# Side-chain changes in a nanobody against a PIN-family toxin

A protein surface that mixes exposed hydrophobic side chains with charged ones poses a chemical problem: a binder must cover the former without stripping water from the latter and leaving them unpaired. The site examined here, formed largely by helices and strand edges, was of this kind. It belongs to a putative PIN-family toxin component of a toxin-antitoxin system from Cytophagales, and the sequence may represent one domain of the protein.

Target sequence: MSAKRAILDTNLWISFLISKNTLIETLLSTKKLQLVFSNELLDEFIEVAKRPKLKAYFTSNSVENLLRLFSEYAELIEVTSVINICRDYKDNFLLALAIDSQADFLVTGDNDLLVLKNIRDTEIISFAELIEKLKA

Starting nanobody (VHH, 120 residues): EVQLVESGGGLVQPGGSLRLSCTTSTSLRLFLRTGWYRQAPGKQRELVASIILGGFKNYADSMKGRFTISRDNARNTVFLEMNNLTTEDTAVYYCNAGRSARADSKGNYWGQGTQVTVSS

Predicted structure:
């Protein structure tokens, strides 16, 4: 029985670091969830985490610990699809990643993505919805 | 297909040093982790050192600061500098790189290994 594969957007990762939320770490360590990344999404996360305004919330250990989790519980996908459905290129990139990875879920708080419900076989859901689906 | 090629092994005296190299056929940025494992005769393969996302490094406790892992992303090469070698370091050293944590996927790649022999 394999873990569900999910893309989480950068804002969710930053939120988890700021709030020190450990639920995601538990889901990963118990094999209920596997993360899907690309180099572009990882680069965005690292760039945002290094911004001076946000550095006040993070220790070097908190970012390092999260990257260690990525190294143990994620997969990297090379994105080759070009998607032009949304106005924001970041949203289109997430849709392209979903298509190329065939992830089960794209998890976001962005209403522009949520309104789509799906892209191919990937469900677009909130983090609260993800938690409910993983209880099943 | 991803290929990993090790070099730098050989025969060395106790207290000596060696530098192992592993060149990958693809960008190192495509891997969640790259690193070195070793296997002595009759023993299980064990981690020596790895580099993960962000450039953070892991070392097995038994390496005690004697080994240094590094990488050159422009040359797609991972290095293992081994100092103060003892006969207990005699093993085949394998380069490893992983794109996925899934154990049953094709995202975990191994080189053919390079022999390191520490003998007087």
């Amino acid at each position: 029985m394999s873990a569900k594969r999910a893309i989480l957007d950068t804002n969710l990762w930053i939120s988890f670091l700021i709030s020190k939320n450990t639920l995601i770490e538990t889901l990963l360590s118990t094999k209920k969830l596997q993360l899907v990344f690309s180099n572009e999404l990882l680069d965005e996360f690292i760039e945002v985490a290094k911004r001076p305004k946000l550095k006040a919330y993070f220790t070097s250990n908190s970012v390092e610990n999260l990257l260690r989790l990525f190294s143990e519980y994620a997969e990297l996908i090379e994105v080759t699809s070009v998607i032009n459905i949304c106005r924001d290129y970041k949203d289109n990139f997430l849709l392209a990643l979903a298509i190329d990875s065939q992830a089960d879920f794209l998890v976001t708080g962005d209403n522009d993505l949520l309104v789509l419900k799906n892209i191919r076989d990937t469900e677009i859901i909130s983090f609260a919805e993800l938690i409910e689906k993983l209880k099943a | 297909e991803v290929q990993l090629v090790e070099s730098g092994g050989g025969l060395v005296q106790p207290g000596g040093s060696l530098r192992l190299s592993c060149t990958t056929s693809t960008s190192l940025r495509l891997f969640l982790r790259t690193g070195w494992y070793r296997q002595a005769p009759g023993k299980q393969r064990e981690l020596v050192a790895s580099i993960i996302l962000g450039g953070f490094k892991n070392y097995a406790d038994s390496m005690k600061g004697r080994f240094t892992i590094s990488r050159d992303n422009a040359r797609n090469t991972v290095f293992l500098e081994m100092n103060n070698l003892t006969t207990e370091d005699t093993a085949v050293y394998y380069c490893n790189a992983g794109r996925s944590a899934r154990a049953d996927s094709k995202g975990n790649y191994w080189g053919q290994g390079t022999q390191v022999t520490v003998s007087s």

All structures and outcomes were computed, and none was measured in an assay. Residues are numbered sequentially along each chain, without an antibody numbering scheme. Each design was made from, and compared with, the best one up to that point, called the reference. Mutations always refer to the binder.

## CDR1 and the helix contacts of CDR2

Design 1 combined L30I, I52T and S100Y. In the starting binder, L30 grazed target N39 and L76, I52 packed against target R68 and S71, and S100 rested on target E75. The design underperformed in silico and was dropped. It gave no reliable pose, so the loss could not be traced to any one mutation.

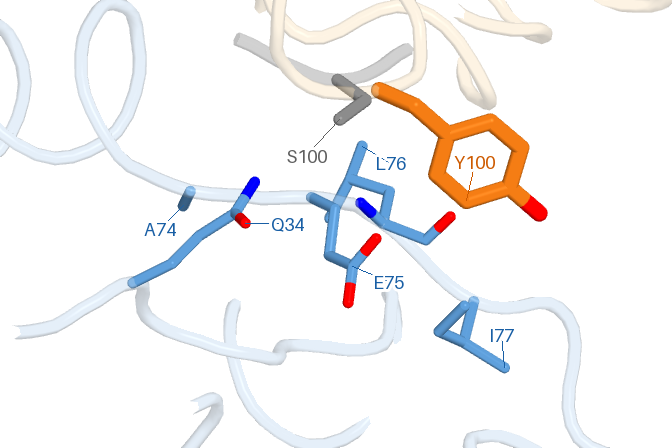
S100Y laid onto the earlier design's pose near target Q34, A74, E75, L76 and I77, with the old side chain gray, the new one orange and target residues blue. In every panel, a dashed line is a polar contact in that particular model; the text counts only contacts that most of the models share.

Design 2 carried R29Y alone. Binder R29 formed a salt bridge with target D43, lay against N39 and hydrogen-bonded to that residue through its backbone. Computed binding went down, and the reference stood. The tyrosine variant could not be placed with confidence, plausibly because a neutral ring cannot replace the charge pairing with D43.

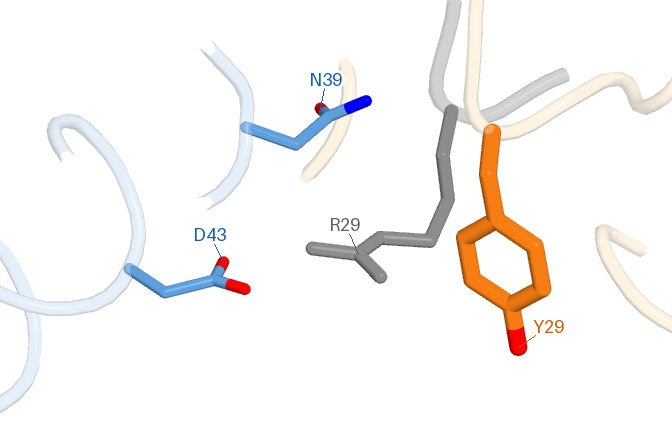
R29Y laid onto the earlier design's pose beside target N39 and D43.

Design 3 tested I52P, at the CDR2 residue lying against target R68 and S71. The mutation was predicted to be harmful and was not kept. No dependable complex emerged. Proline has less reach than isoleucine and restricts the backbone, either of which may have disturbed the packing.

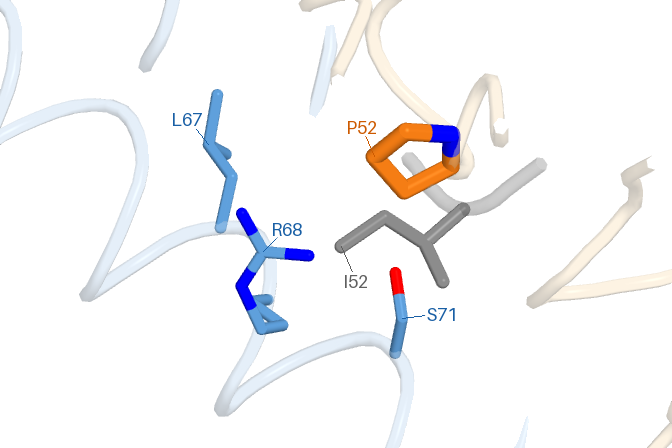
I52P with target L67, R68 and S71.

Design 4 brought together I52Q, G54P and S100G. Besides the contacts of binder I52 with target R68 and S71 and of S100 with target E75, this involved G54, which only brushed target L67. The design was predicted to bind worse and was discarded. Its pose was uncertain. Every replacement of I52 had now accompanied a loss, suggesting a preference for a branched hydrophobic residue, although only the proline was tested alone.

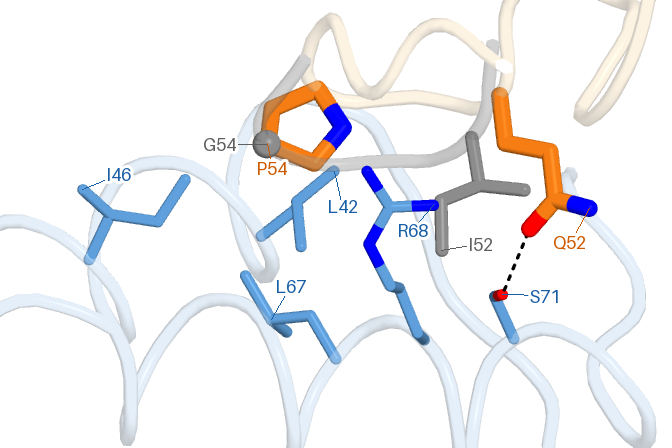
I52Q and G54P with target L42, I46, L67, R68 and S71.

Design 5 introduced F56I, where the phenylalanine packed against target E64 and L67. It outperformed the starting binder in silico and became the reference. Isoleucine kept both partners, while binder L32 lost its packing on target S71, L53 its packing on L67, and K57 its backbone hydrogen bond to R68. The smaller side chain may have fitted the helix more comfortably, but the contacts did not explain the gain.

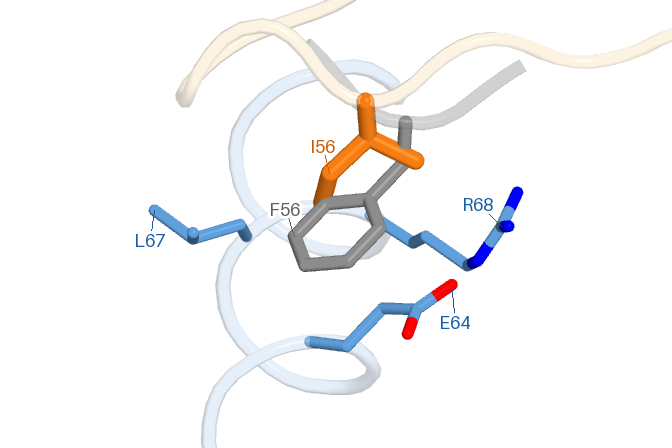
F56I with target E64, L67 and R68.

## CDR3 and the region around target N39, L42 and D43

Design 6 made the mutation D104F at a CDR3 position with no consistent target contact. Computed binding was essentially unchanged, and the mutation was set aside. The phenylalanine also found no stable partner, which probably explains why so large a chemical change mattered so little.

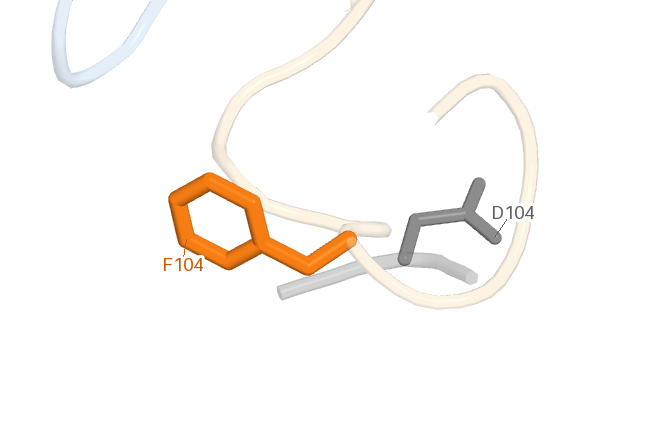
D104F, with no target residue close enough to be drawn.

Design 7 combined R29L, L53M and A101N. Binder R29 engaged target N39 and D43. L53 packed against target L42, F70 and S71, with a backbone hydrogen bond to S71, and A101 lay on target E72 and Y73 while pairing backbone to backbone with A74. The design was predicted to bind far worse and was rejected. No credible pose remained. Removal of the arginine was a likely cause, given design 2, but the other mutations could have contributed.

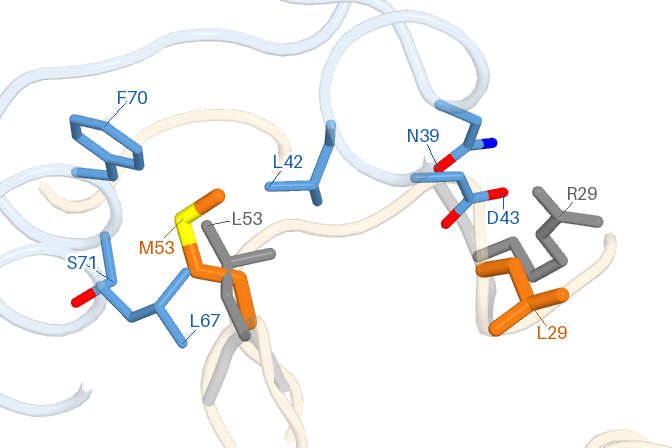
L53M and R29L with target N39, L42, D43, L67, F70 and S71.

Design 8 carried R102K. The arginine packed on target Q34 and sat near the like charge of target K31. The exchange was predicted to be harmless but brought no gain, so it was not adopted. Lysine lost the Q34 packing and lay near target R5 instead, apparently trading one positive neighbor for another.

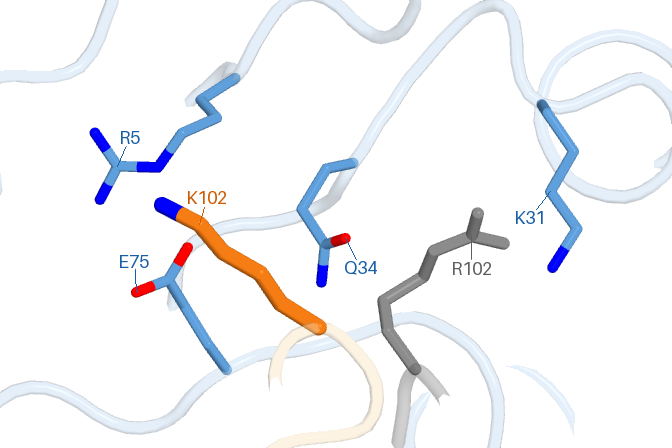
R102K with target R5, K31, Q34 and E75.

Design 9 placed a charge, through L53R, where leucine contacted target L42, F70 and S71. It performed about as well as the reference in silico and did not replace it. The arginine still packed on L42 and formed a hydrogen bond to target N39 and a salt bridge with D43. Binder R29 meanwhile lost its contacts with N39, so the new interactions may simply have offset those given up.

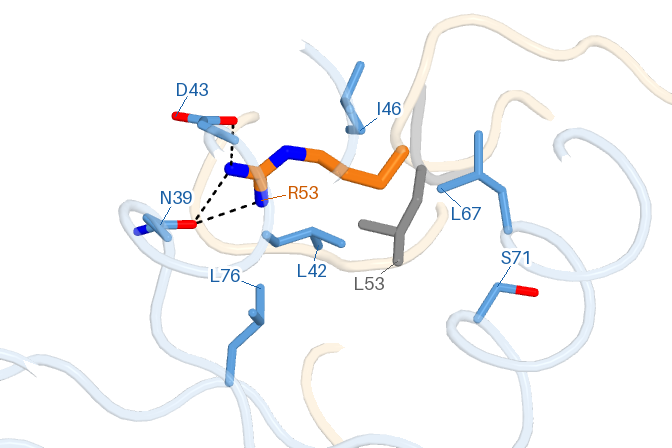
L53R with target N39, L42, D43, I46, L67, S71 and L76.

Design 10 isolated R29L, at the residue that contacted target N39 and paired with D43. Computed binding fell sharply, and the arginine was retained. As with tyrosine, there was no trustworthy pose. This mutation alone was thus enough to produce a loss like that of design 7, and both single replacements pointed to a need for positive charge opposite D43.

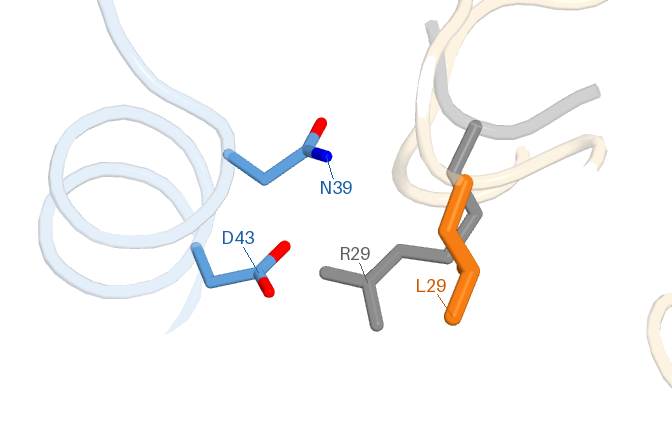
R29L with target N39 and D43.

Design 11 tested S100T, where the serine now only skimmed target Q34, A74 and E75. The mutation was predicted to be neutral and was not carried forward. Threonine packed on E75, but a methyl group against an exposed glutamate probably buried too little surface to matter.

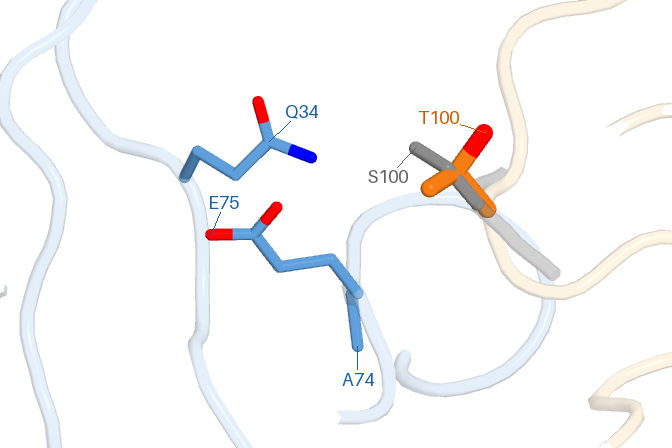
S100T with target Q34, A74 and E75.

Design 12 introduced L53P, replacing the leucine that packed on target L42, F70 and S71 and hydrogen-bonded to S71 through its backbone. It was predicted to bind better and became the reference. Proline retained only the packing on L42, so the contacts offered no explanation. A stiffer CDR2 loop was one possibility.

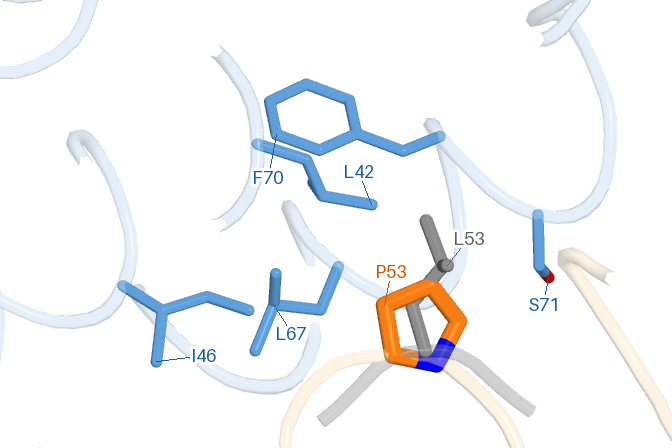
L53P with target L42, I46, L67, F70 and S71.

## The target segment from S71 to L76 and its surroundings

Design 13 combined F31Y, L32I and R99Y. Binder F31 lightly touched target L76, L32 packed on target A74, E75 and L76, and R99 formed a backbone-to-backbone hydrogen bond with L76. The design underperformed badly in silico and was dropped. Binder Y31 and Y99 only grazed L76, with the backbone bond gone, while I32 packed on target S71, A74 and L76. Binder R29, though not mutated, lost its salt bridge with D43. That disruption may have driven the decline, but it could not be assigned to one mutation.

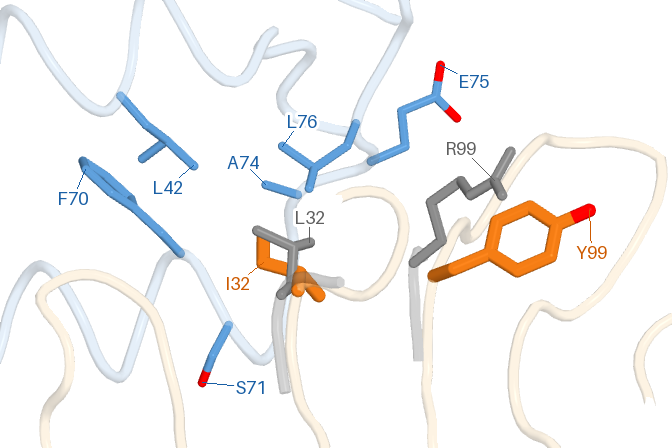
L32I and R99Y with target L42, F70, S71, A74, E75 and L76.

Design 14 applied D104F to the reference containing P53, in which the aspartate still had no lasting target contact. Computed binding went up, and the mutation was kept. The ring now packed against target A3, K31, Q34 and Y73. Binder A101 gave up target Y73 and its backbone pairing with A74 for a backbone hydrogen bond to Q34, and R99 lost its backbone bond to L76. Binder L32 regained target S71, and R33 formed a salt bridge with E72.

CDR3 appeared to have rearranged, allowing the ring to cover a partly nonpolar patch. The sequence differed from design 6 only at position 53, so the predicted value of a mutation could depend on another loop.

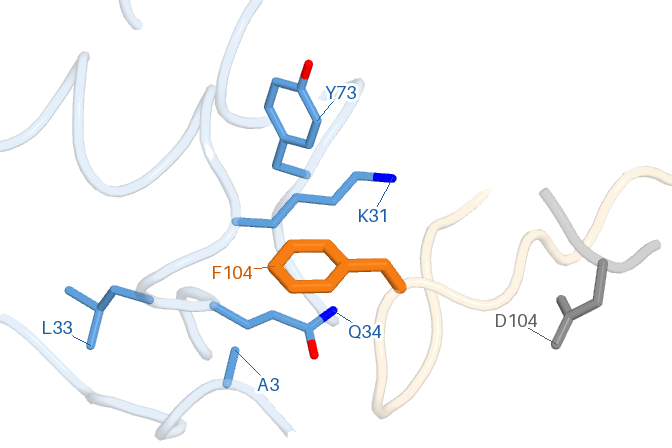
D104F with target A3, K31, L33, Q34 and Y73, the old binder laid onto the new pose.

Design 15 combined P53I, N58S and S100T. Binder P53 packed on target L42, N58 barely reached target R68, and S100 made glancing contacts with target Q34 and the stretch from E72 to L76. Together the mutations were predicted to be helpful, and all were carried forward. Binder I53 packed on target L42, L67, F70 and S71, S58 hydrogen-bonded to R68, and T100 bonded to the backbone of E72 while packing on Y73. Binder R33 lost its E72 salt bridge and settled against S71, and L32 lost contact with A74. Fuller hydrophobic packing and well-placed hydroxyl groups could both have helped, but their shares were not separated.

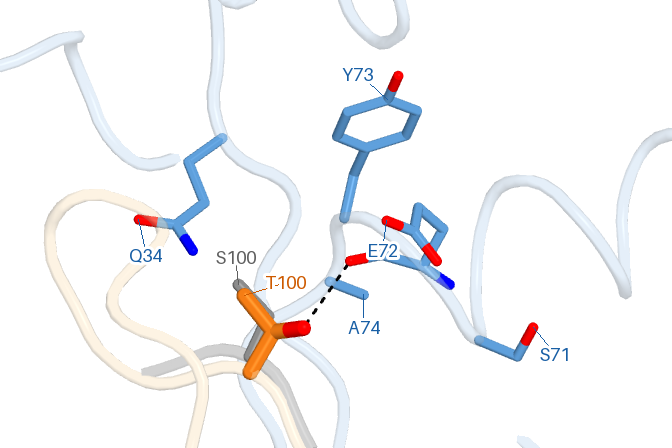
S100T with target Q34, S71, E72, Y73 and A74.

Design 16 carried F31L, L32N and A101K. Binder F31 had no persistent contact, L32 packed on target S71 and L76, and the backbone of A101 bonded to target Q34. Computed binding stayed about level, leaving the reference in place. Binder L31 grazed L76, N32 hydrogen-bonded to target S71 and the backbone of A74, and K101 kept the Q34 bond. Binder L30 gained packing on target L76 and E78, and I53 gained L76 but lost L67, while R33 lost its packing and hydrogen bond at S71. The gains and losses seemed to cancel.

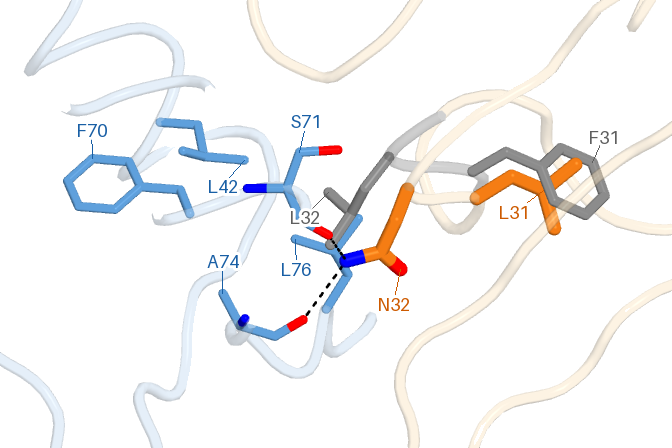
L32N and F31L with target L42, F70, S71, A74 and L76.

Design 17 combined R29M, L30K and G54Y. Binder R29 held target N39 and D43, L30 was in slight contact with target L76, and G54 lay at the fringe of target I46, K50 and L67. The set was predicted to be very harmful and was rejected. The pose shifted, and M29 kept only the backbone bond to N39. Binder K30 paired with target E78, and Y54 packed on L42, I46 and L67 and hydrogen-bonded to D43. Binder I56 and K57 gained contacts with target R68, and R99 with L76, but L32 left L76 and R33 left S71. The new contacts apparently could not make up for the missing D43 salt bridge and the displacement, which the bulky tyrosine may have caused.

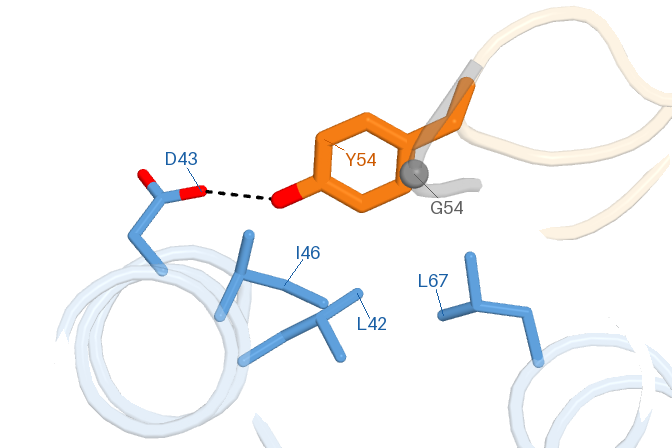
G54Y with target L42, D43, I46 and L67.

Design 18 combined L32M, A101K and G107D. Binder L32 packed on target S71 and L76, A101 bonded through its backbone to target Q34, and G107 had no regular contact. The design outperformed the reference in silico and replaced it. Binder M32 and K101 kept the same partners as the residues they replaced, and D107 did not engage the target. Flexible methionine may have fitted more closely, but the contacts did not identify the source of the gain.

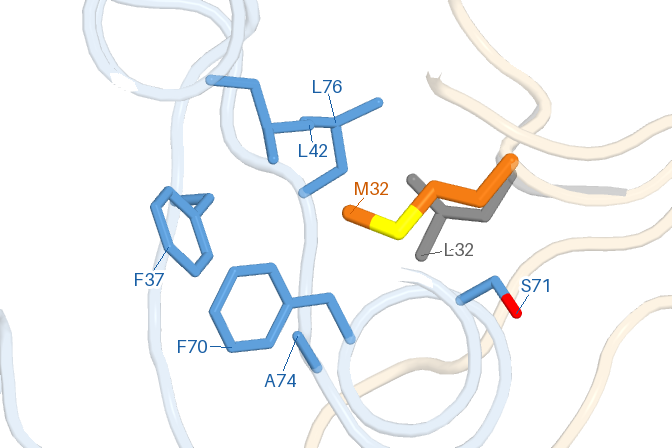
L32M with target F37, L42, F70, S71, A74 and L76.

## The resulting interface

Design 18 was the best overall, with a confidently modelled interface, and was predicted to bind far better than the starting nanobody. It differed from the start by L32M, L53I, F56I, N58S, S100T, A101K, D104F and G107D.

Final sequence: EVQLVESGGGLVQPGGSLRLSCTTSTSLRLFMRTGWYRQAPGKQRELVASIIIGGIKSYADSMKGRFTISRDNARNTVFLEMNNLTTEDTAVYYCNAGRTKRAFSKDNYWGQGTQVTVSS

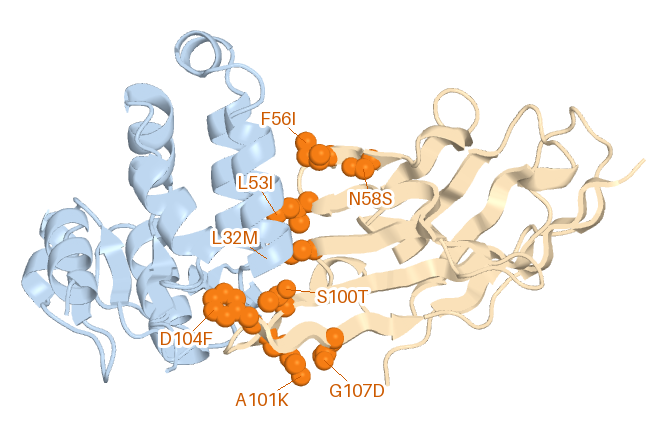
The whole final complex, with the target pale blue, the binder pale orange and the side chains that differ from the start shown as orange spheres.

The predictions most clearly favored arginine at binder position 29, opposite target N39 and D43. Along the target helix from E64 to S71, they favored aliphatic packing, supplied by isoleucines at binder positions 52, 53 and 56. Position 53 was permissive, accepting proline or arginine as well, with each still touching target L42. The best design also placed methionine at position 32 against target S71 and L76, and used small hydroxyl side chains at 58 and 100 to reach target R68 and the E72 backbone, although these residues were adopted only in combinations.

In CDR3, the predictions favored an aromatic ring at position 104, provided the loop could bring it against target A3, K31, Q34 and Y73. Backbone hydrogen bonds from binder positions 101 and 103 to target Q34, and a salt bridge from binder K106 to target E72, accompanied that arrangement. The predictions argued against neutral replacements for binder R29, against proline and possibly polar residues at position 52, and against combinations that broke the D43 salt bridge, even when they added contacts elsewhere.